Engineer: The target is the REDY-like protein HapK from Hyphomicrobiales.

Target sequence: MHKMYVMYNLKPGVTMEQYRLWSKEIDQRITPGQPGMIRFEIYEMLGSETGGEPFLQIVEDIEVEDFDAWMETTRQQGMAYVESTLPSLIDESSRKIMYGKRIVADLPHGSRPPVPSLGFK

Starting nanobody: QVQLVQSGGGLVQAGGSLRLSCAASVRLDNLLGMGWYRQAPGKQRELVADIFRKGLINYADSGKGRFTISRDNAKNTVYLQMNRLKPEDTAVYYCHAVWPSGGFQEAWGQGTQVTVSS

Folding the sequences together gives this model.
């Protein structure tokens, strides 16, 4: 299993509202059902720790069975359609793709702590 | 099964206009998106314009400002109005529709030749 991040800015003149609509009605209706997809979450980045704008406006938080197989899948029917509509929405020169492996600790409950109850203990 | 029937197209002089039509066999609200692609000889098929559910419209740069996509839900028909046509707009134009049956399904119209003479 591989972790992927796909990151980019919107094309000048494209609003976040236009992107959200495309993301909800097209991308998120097609991409999660494609072969080899495990997890597909899209984040609108709101800011940076210094209080300025984020490096990139959109982060796609993805987990796939295998990166090379997934990159081949992006040329198949459903993903080919998604990819054909994307250049009109995003600044392609800003697009970055990275992949890697999760670093997993040997913990009783996995590598993520339990979500605390209300009251922030 | 979704069928797409195209009409329009033909030969026009540079600077002229054409309107392409595409009638779907289903209500347009049942589709995720519908639009137009084109393919010139020796080139890959490329997007021209899409209209998605909820009315979002997407134009490729090549026709932006000259082409207008619209739809008539009562007639289940999508239109591409192409103005100020240029010789580089010469291509076979295909209507395209997508819907979410079984994850992803698509249909293509039969194609129509648009030829723009200089």
């Amino acid at each position: 299993m591989h972790k992927m991040y796909v990151m980019y800015n919107l094309k000048p003149g494209v609003t976040m509202e236009q992107y959200r609509l495309w993301s909800k009605e097209i991308d998120q209706r097609i991409t999660p059902g494609q072969p080899g997809m495990i997890r597909f979450e899209i984040y609108e980045m709101l800011g940076s720790e210094t209080g300025g704008e984020p490096f990139l406006q959109i982060v796609e938080d993805i987990e796939v069975e295998d990166f090379d197989a997934w990159m081949e899948t992006t040329r198949q029917q459903g993903m080919a359609y998604v990819e054909s509509t994307l250049p009109s929405l995003i600044d392609e020169s800003s697009r970055k793709i990275m992949y890697g492996k999760r670093i997993v600790a040997d913990l009783p409950h996995g590598s993520r702590p339990p979500v605390p109850s209300l009251g922030f203990k | 099964q979704v069928q797409l029937v195209q009409s329009g197209g033909g030969l026009v002089q540079a600077g002229g206009s054409l309107r392409l039509s595409c009638a779907a066999s289903v209500r347009l609200d049942n589709l995720l998106g519908m639009g137009w692609y084109r393919q010139a000889p020796g080139k890959q098929r490329e997007l021209v314009a899409d209209i998605f559910r909820k009315g979002l419209i997407n134009y490729a740069d090549s026709g932006k400002g000259r082409f207008t996509i619209s739809r008539d839900n009562a007639k289940n028909t999508v239109y591409l109005q192409m103005n100020r046509l240029k010789p580089e707009d010469t291509a076979v134009y295909y209507c395209h529709a997508v819907w979410p049956s079984g994850g992803f399904q698509e249909a293509w119209g039969q194609g129509t030749q648009v030829t723009v003479s200089s």

Analyst: All structures here are computed, so every effect on binding is a prediction rather than a measurement.

Engineer: Numbering each chain sequentially, the binder's CDR3 has Phe104 against target Ile30, Gln77, Gly78 and Tyr81. Does Phe104Lys undermine what our reference, the starting design, does well?

Analyst: Yes, it undermines predicted binding, and the candidate has no reliable pose. A flexible, charged lysine probably cannot replace an aromatic ring on this largely nonpolar patch. Phe104 stays.

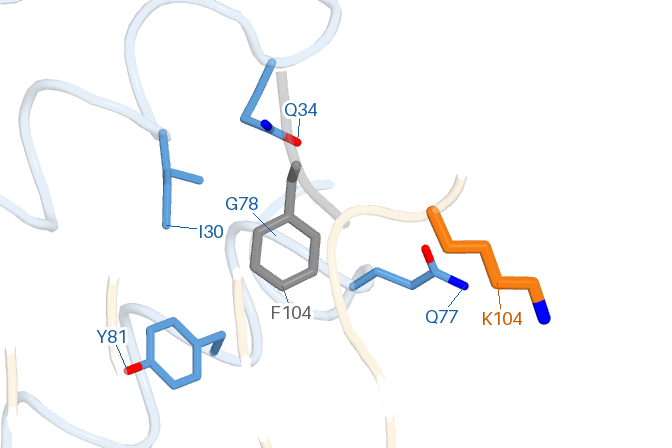
Phe104Lys is overlaid on the reference pose, with the old side chain gray, the new one orange, and target Ile30, Gln34, Gln77, Gly78 and Tyr81 blue. Throughout, dashed lines are the polar contacts of just the one model drawn; the description keeps to bonds found in a majority of the models.

Engineer: Arg53 in CDR2 sits near another positive charge, target Arg29. Does Arg53Asn lose or gain affinity?

Analyst: Neither gain nor loss is predicted. Asparagine removes the like-charge pairing but makes no lasting contact, which suggests the repulsion costs little. The reference stands.

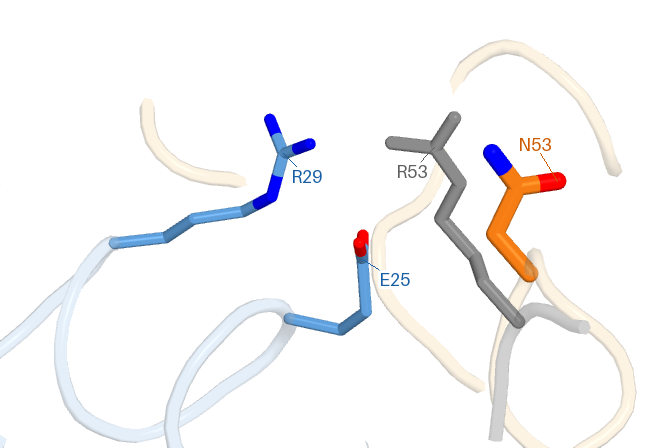
Arg53Asn is shown with target Glu25 and Arg29.

Engineer: Arg53Lys keeps the positive charge at that position near target Arg29. Tighter or looser binding?

Analyst: Neither, really, in the predictions. Lysine only grazes target Glu25, and the exact side chain seems to matter little here. Arg53 remains.

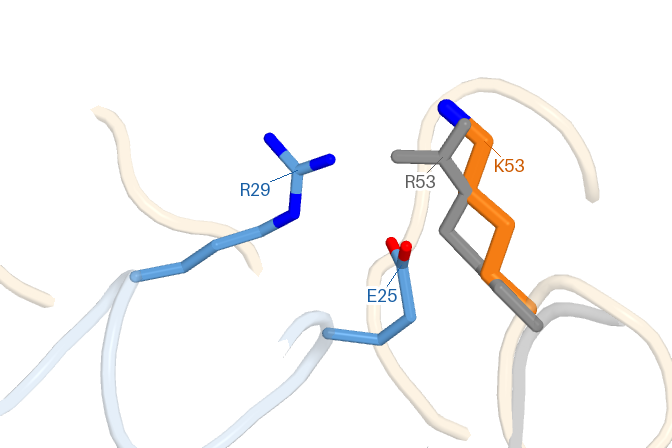
Arg53Lys is shown with target Glu25 and Arg29.

Engineer: Phe52 in CDR2 rests against target Trp22, Ile26 and Thr85. Would Phe52Leu bind any differently?

Analyst: Yes, it is predicted to bind more strongly. Leucine keeps target Trp22 and Ile26 but gives up Thr85, while binder Asp50 now meets target Tyr81. Binder Leu32 loses target Ile30, and binder Asn58 loses its hydrogen bond to the backbone of target Thr85. The smaller hydrophobic side chain may let the surfaces settle together better despite those losses. This candidate becomes the reference.

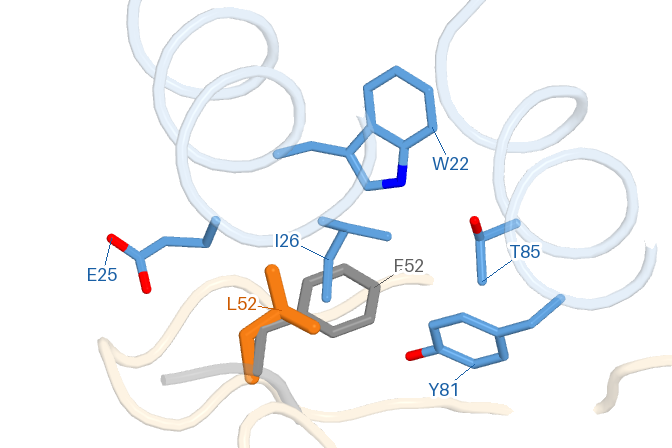
Phe52Leu is shown with target Trp22, Glu25, Ile26, Tyr81 and Thr85.

Engineer: Lys54 in CDR2 lies along target Leu21 and Glu25, forming a salt bridge with the latter. If we make Lys54Arg, do we lose affinity?

Analyst: Yes, predicted affinity falls sharply, and no dependable pose emerges. Positive charge alone appears insufficient: arginine's broad guanidinium group may not fit where lysine's slim tip does. We keep Lys54.

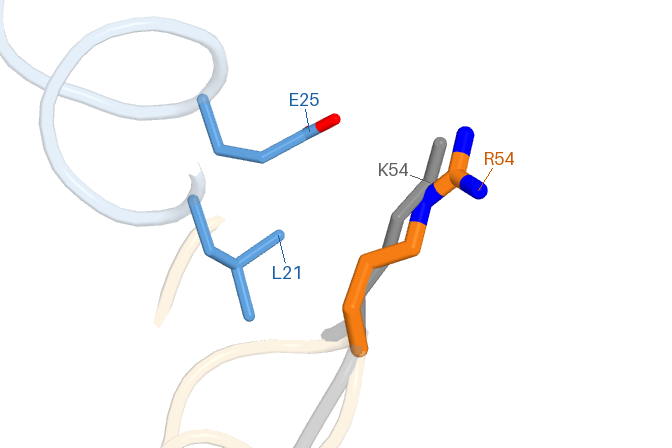
Lys54Arg is shown with target Leu21 and Glu25.

Engineer: Leu32 in CDR1 leans on target Arg29. Does Leu32Val undermine the reference?

Analyst: Yes, it badly undermines modelled binding, leaving the binder's placement uncertain. Valine is still hydrophobic, but may be too short to reach the nonpolar stretch of that arginine. Leu32 stays.

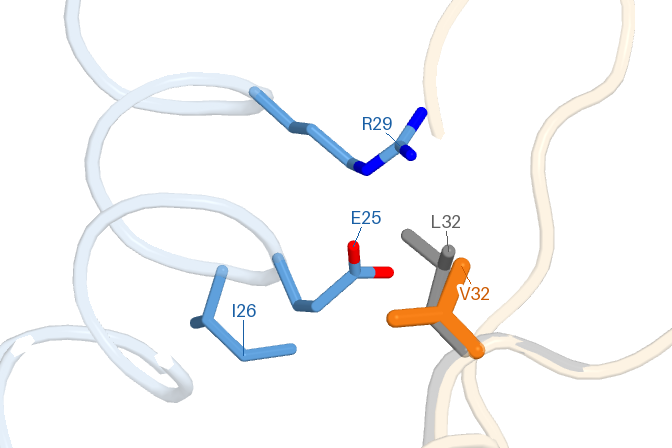
Leu32Val is overlaid on the reference pose beside target Glu25, Ile26 and Arg29.

Engineer: Leu32Lys puts a longer side chain at the same contact with target Arg29. Does it lose or gain affinity?

Analyst: It loses a great deal of predicted affinity, with no trustworthy pose. Lysine has reach but would bring a positive charge toward the arginine. Taken with valine, this suggests that both leucine's shape and its neutrality matter, and the reference keeps it.

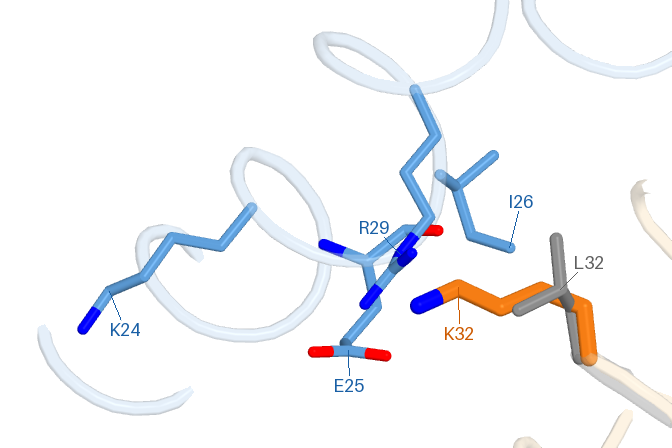
Leu32Lys is overlaid on the reference pose beside target Lys24, Glu25, Ile26 and Arg29.

Engineer: Asp50 in CDR2 sits against target Tyr81 and hydrogen-bonds to it. Tighter or looser after Asp50Thr?

Analyst: Looser, by prediction. Threonine only brushes target Tyr81 and Thr85, and binder Tyr37 loses its packing against target Ser84. The hydroxyl apparently cannot reproduce the carboxylate's hydrogen bond. Asp50 remains.

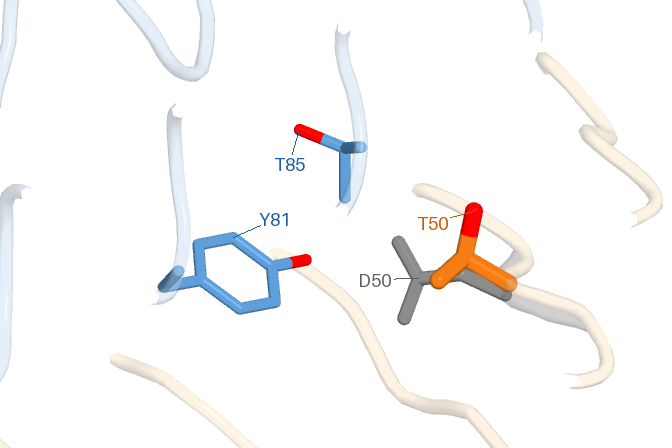
Asp50Thr is shown with target Tyr81 and Thr85.

Engineer: Lys54Glu reverses the charge of the residue that touches target Leu21 and pairs with Glu25. Would it bind any differently?

Analyst: Yes, more weakly in the model. Glutamate still touches both residues, but the salt bridge gives way to neighbouring negative charges, a likely cause of the loss. The reference is unchanged.

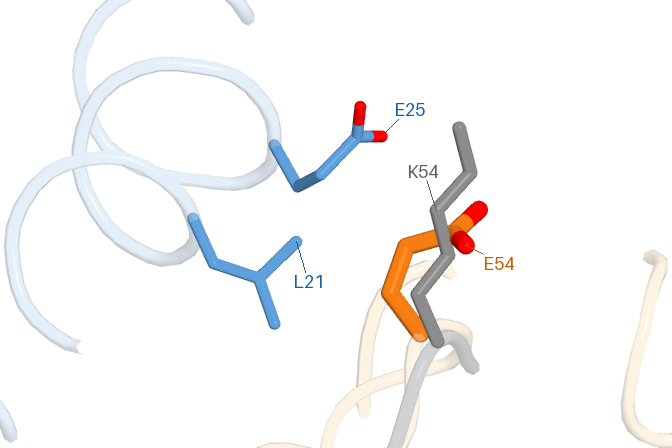
Lys54Glu is shown with target Leu21 and Glu25.

Engineer: Leu56 in CDR2 nestles among target Gln18, Leu21 and Trp22. If we make Leu56Gln, do we lose affinity?

Analyst: Yes, computed affinity falls steeply, and the candidate finds no convincing pose. A polar amide is probably a poor partner for the target's leucine and tryptophan. We keep Leu56.

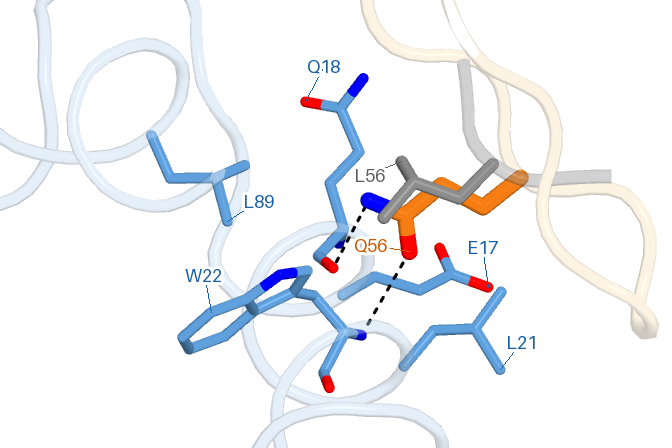
Leu56Gln is shown with target Glu17, Gln18, Leu21, Trp22 and Leu89.

Engineer: Leu56Ile offers an isomer of leucine to target Gln18, Leu21 and Trp22. Does that undermine the reference?

Analyst: Yes, predicted binding suffers severely, again without a reliable pose. Hydrophobicity alone seems insufficient, since isoleucine branches closer to the backbone and may not fit the same space. Leu56 stays.

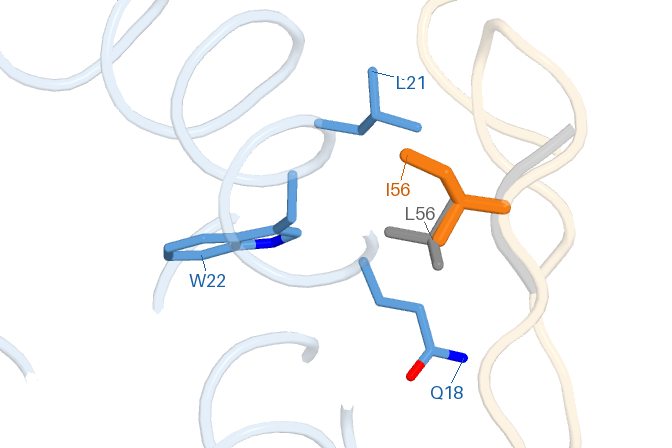
Leu56Ile is shown with target Gln18, Leu21 and Trp22.

Engineer: Ile57 in CDR2 has no consistent contact with the target. Does Ile57Lys lose or gain affinity?

Analyst: Neither is expected. Lysine makes no lasting contact either, which probably explains why such a different side chain is tolerated. The substitution is not carried forward.

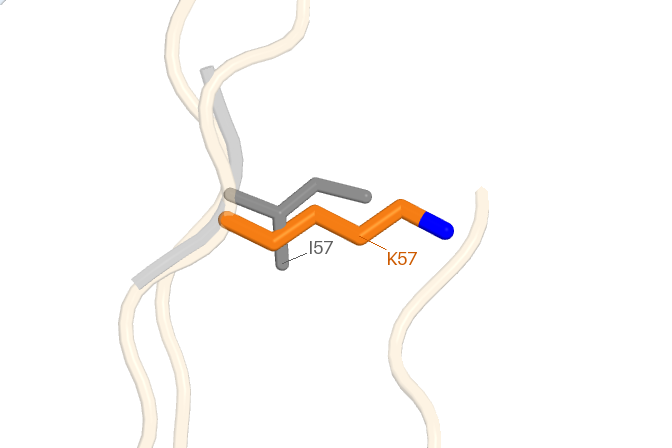
Ile57Lys is shown with no target residue near enough to draw.

Engineer: Lys54Leu puts a hydrophobic residue in place of the lysine beside target Leu21 and Glu25. Tighter or looser?

Analyst: Much looser in the predictions, with no settled pose. Leucine cannot form the salt bridge. All three replacements together suggest a need for both lysine's charge and its shape, although the contacts don't explain why glutamate does the least harm. Lys54 remains.

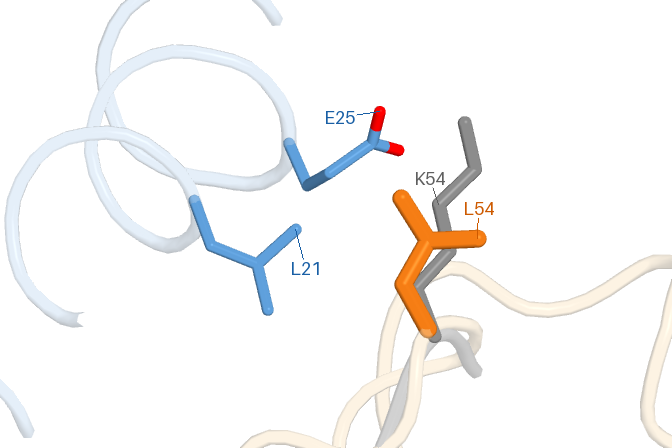
Lys54Leu is shown with target Leu21 and Glu25.

Engineer: Asp50Val replaces the hydrogen-bond partner of target Tyr81 with a nonpolar residue. Would binding differ?

Analyst: Yes, it is predicted to be weaker. Valine just skims target Tyr81 and Thr85, and binder Tyr37 again loses packing against target Ser84. Binder Leu32 regains target Ile30, and binder Asn58 regains its bond to the backbone of target Thr85, but these apparently cannot make up for aspartate's hydrogen bond. We keep Asp50.

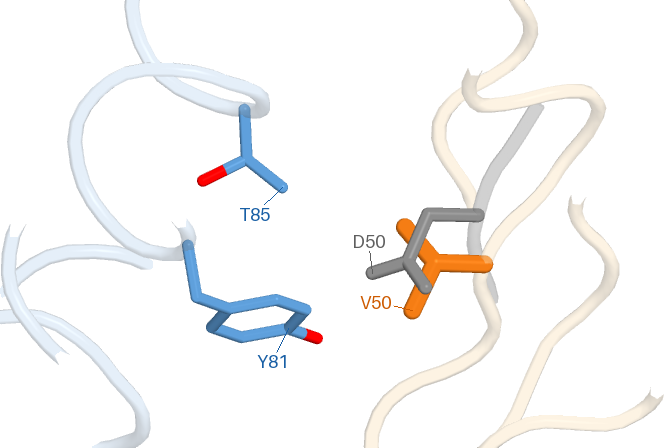
Asp50Val is shown with target Tyr81 and Thr85.

Engineer: Pro100 in CDR3 makes no sustained target contact. If we make Pro100Leu, do we lose affinity?

Analyst: No, we gain predicted affinity. Leucine reaches target Arg29, probably covering the nonpolar part of its side chain, and removing proline may also relax the loop. This candidate, which also carries Phe52Leu, becomes the reference.

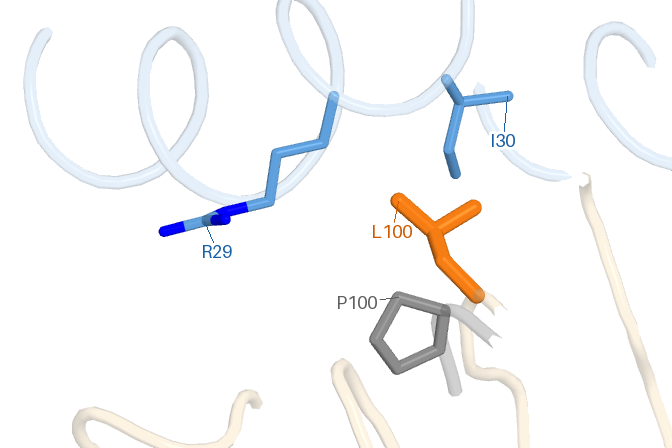
Pro100Leu is shown with target Arg29 and Ile30.

Engineer: Val98 in CDR3 rests on target Tyr81. Does Val98Asp undermine the new reference?

Analyst: Yes, modelled binding is far weaker, and the pose becomes uncertain. Burying a carboxylate against the aromatic ring likely strips away its water with little in return. Val98 stays.

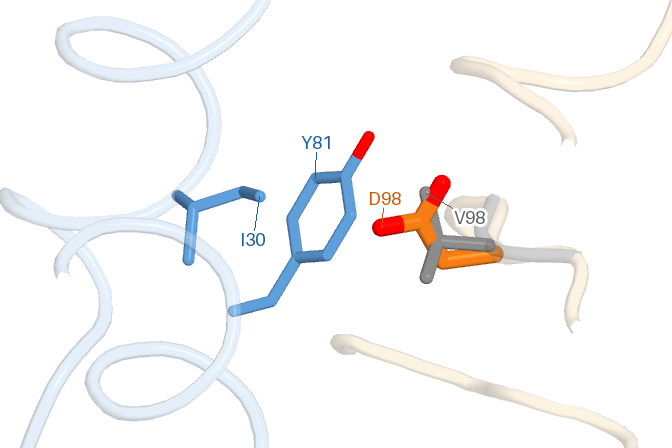
Val98Asp is overlaid on the reference pose beside target Ile30 and Tyr81.

Engineer: Asn58 in CDR2 touches target Ser88 and hydrogen-bonds to it. Does Asn58Leu lose or gain affinity?

Analyst: It gains a great deal of predicted affinity. Leucine gives up that bond and settles against target Thr85 and Leu89. Burying this nonpolar surface is probably worth more than a hydrogen bond that water could also supply. Asn58Leu joins the reference.

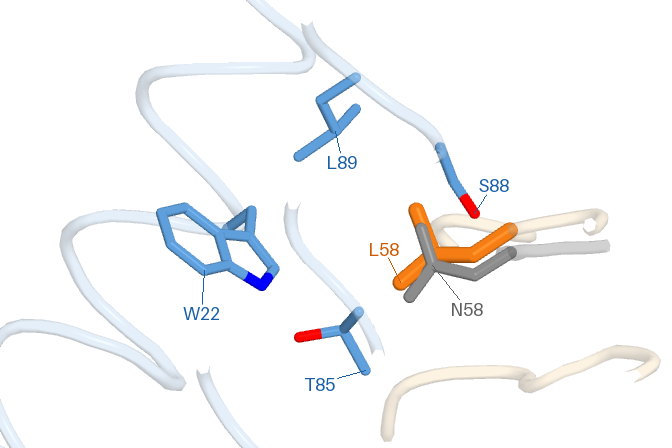
Asn58Leu is shown with target Trp22, Thr85, Ser88 and Leu89.

Engineer: Binder Asp29 in CDR1 has no stable partner on the target. Would Asp29Ser bind any differently?

Analyst: No, essentially no differently in the model. Serine finds no partner either, so the charge here seems unimportant. The reference stands.

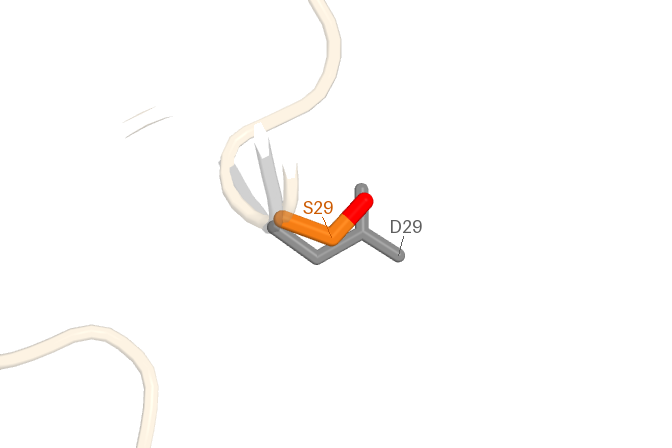
Asp29Ser is shown with no target residue near enough to draw.

Engineer: Binder Asn30, also in CDR1, likewise lacks a regular target contact. Tighter or looser after Asn30Asp?

Analyst: Neither, really, by prediction. Aspartate does not engage the target, probably lying too far away for its charge to count. Asn30 remains.

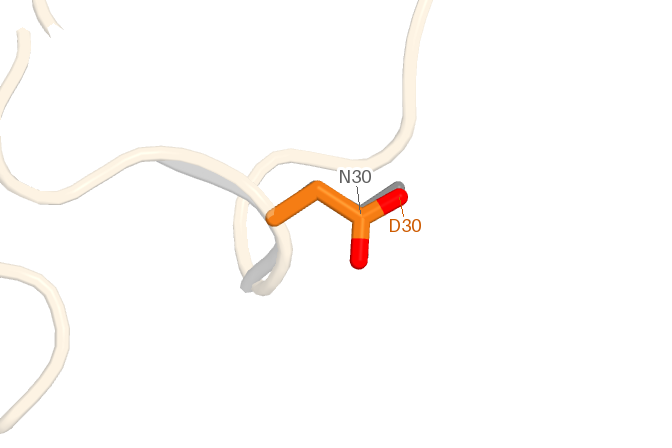
Asn30Asp is shown with no target residue near enough to draw.

Engineer: Which candidate is best overall?

Analyst: The one combining Phe52Leu, Asn58Leu and Pro100Leu. It has a confidently modelled interface and is predicted to bind far better than the start.

Final sequence: QVQLVQSGGGLVQAGGSLRLSCAASVRLDNLLGMGWYRQAPGKQRELVADILRKGLILYADSGKGRFTISRDNAKNTVYLQMNRLKPEDTAVYYCHAVWLSGGFQEAWGQGTQVTVSS

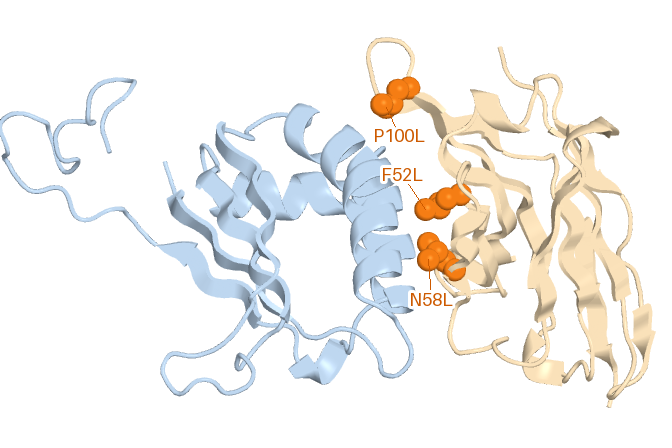
The whole final complex is shown with the target pale blue, the binder pale orange, and the side chains that differ from the start as orange spheres.

Engineer: What does this target want from a binder?

Analyst: The predictions favor well-fitted hydrophobic side chains against its helices. In CDR2, that means Leu52 on target Trp22 and Ile26, Leu56 on target Gln18, Leu21 and Trp22, and Leu58 on target Thr85 and Leu89. Binder Leu32 and Leu100 cover target Arg29, while binder Val98 and Phe104 meet the patch around target Tyr81.

They also favor two specific polar pairings: binder Asp50 with target Tyr81, and binder Lys54 with target Glu25. The binder's framework adds a hydrogen bond from Tyr37 to target Ser84 and a salt bridge from Asp61 to target Lys11, though no candidate tests these. Binder positions 29, 30, 53 and 57 tolerate the substitutions tried, without benefit.

The predictions disfavor putting charged or polar groups at binder positions 32, 56, 98 and 104, or breaking the pairings at 50 and 54. Even conservative substitutions such as Leu32Val, Lys54Arg and Leu56Ile cost much predicted affinity, so shape appears to matter alongside chemical class.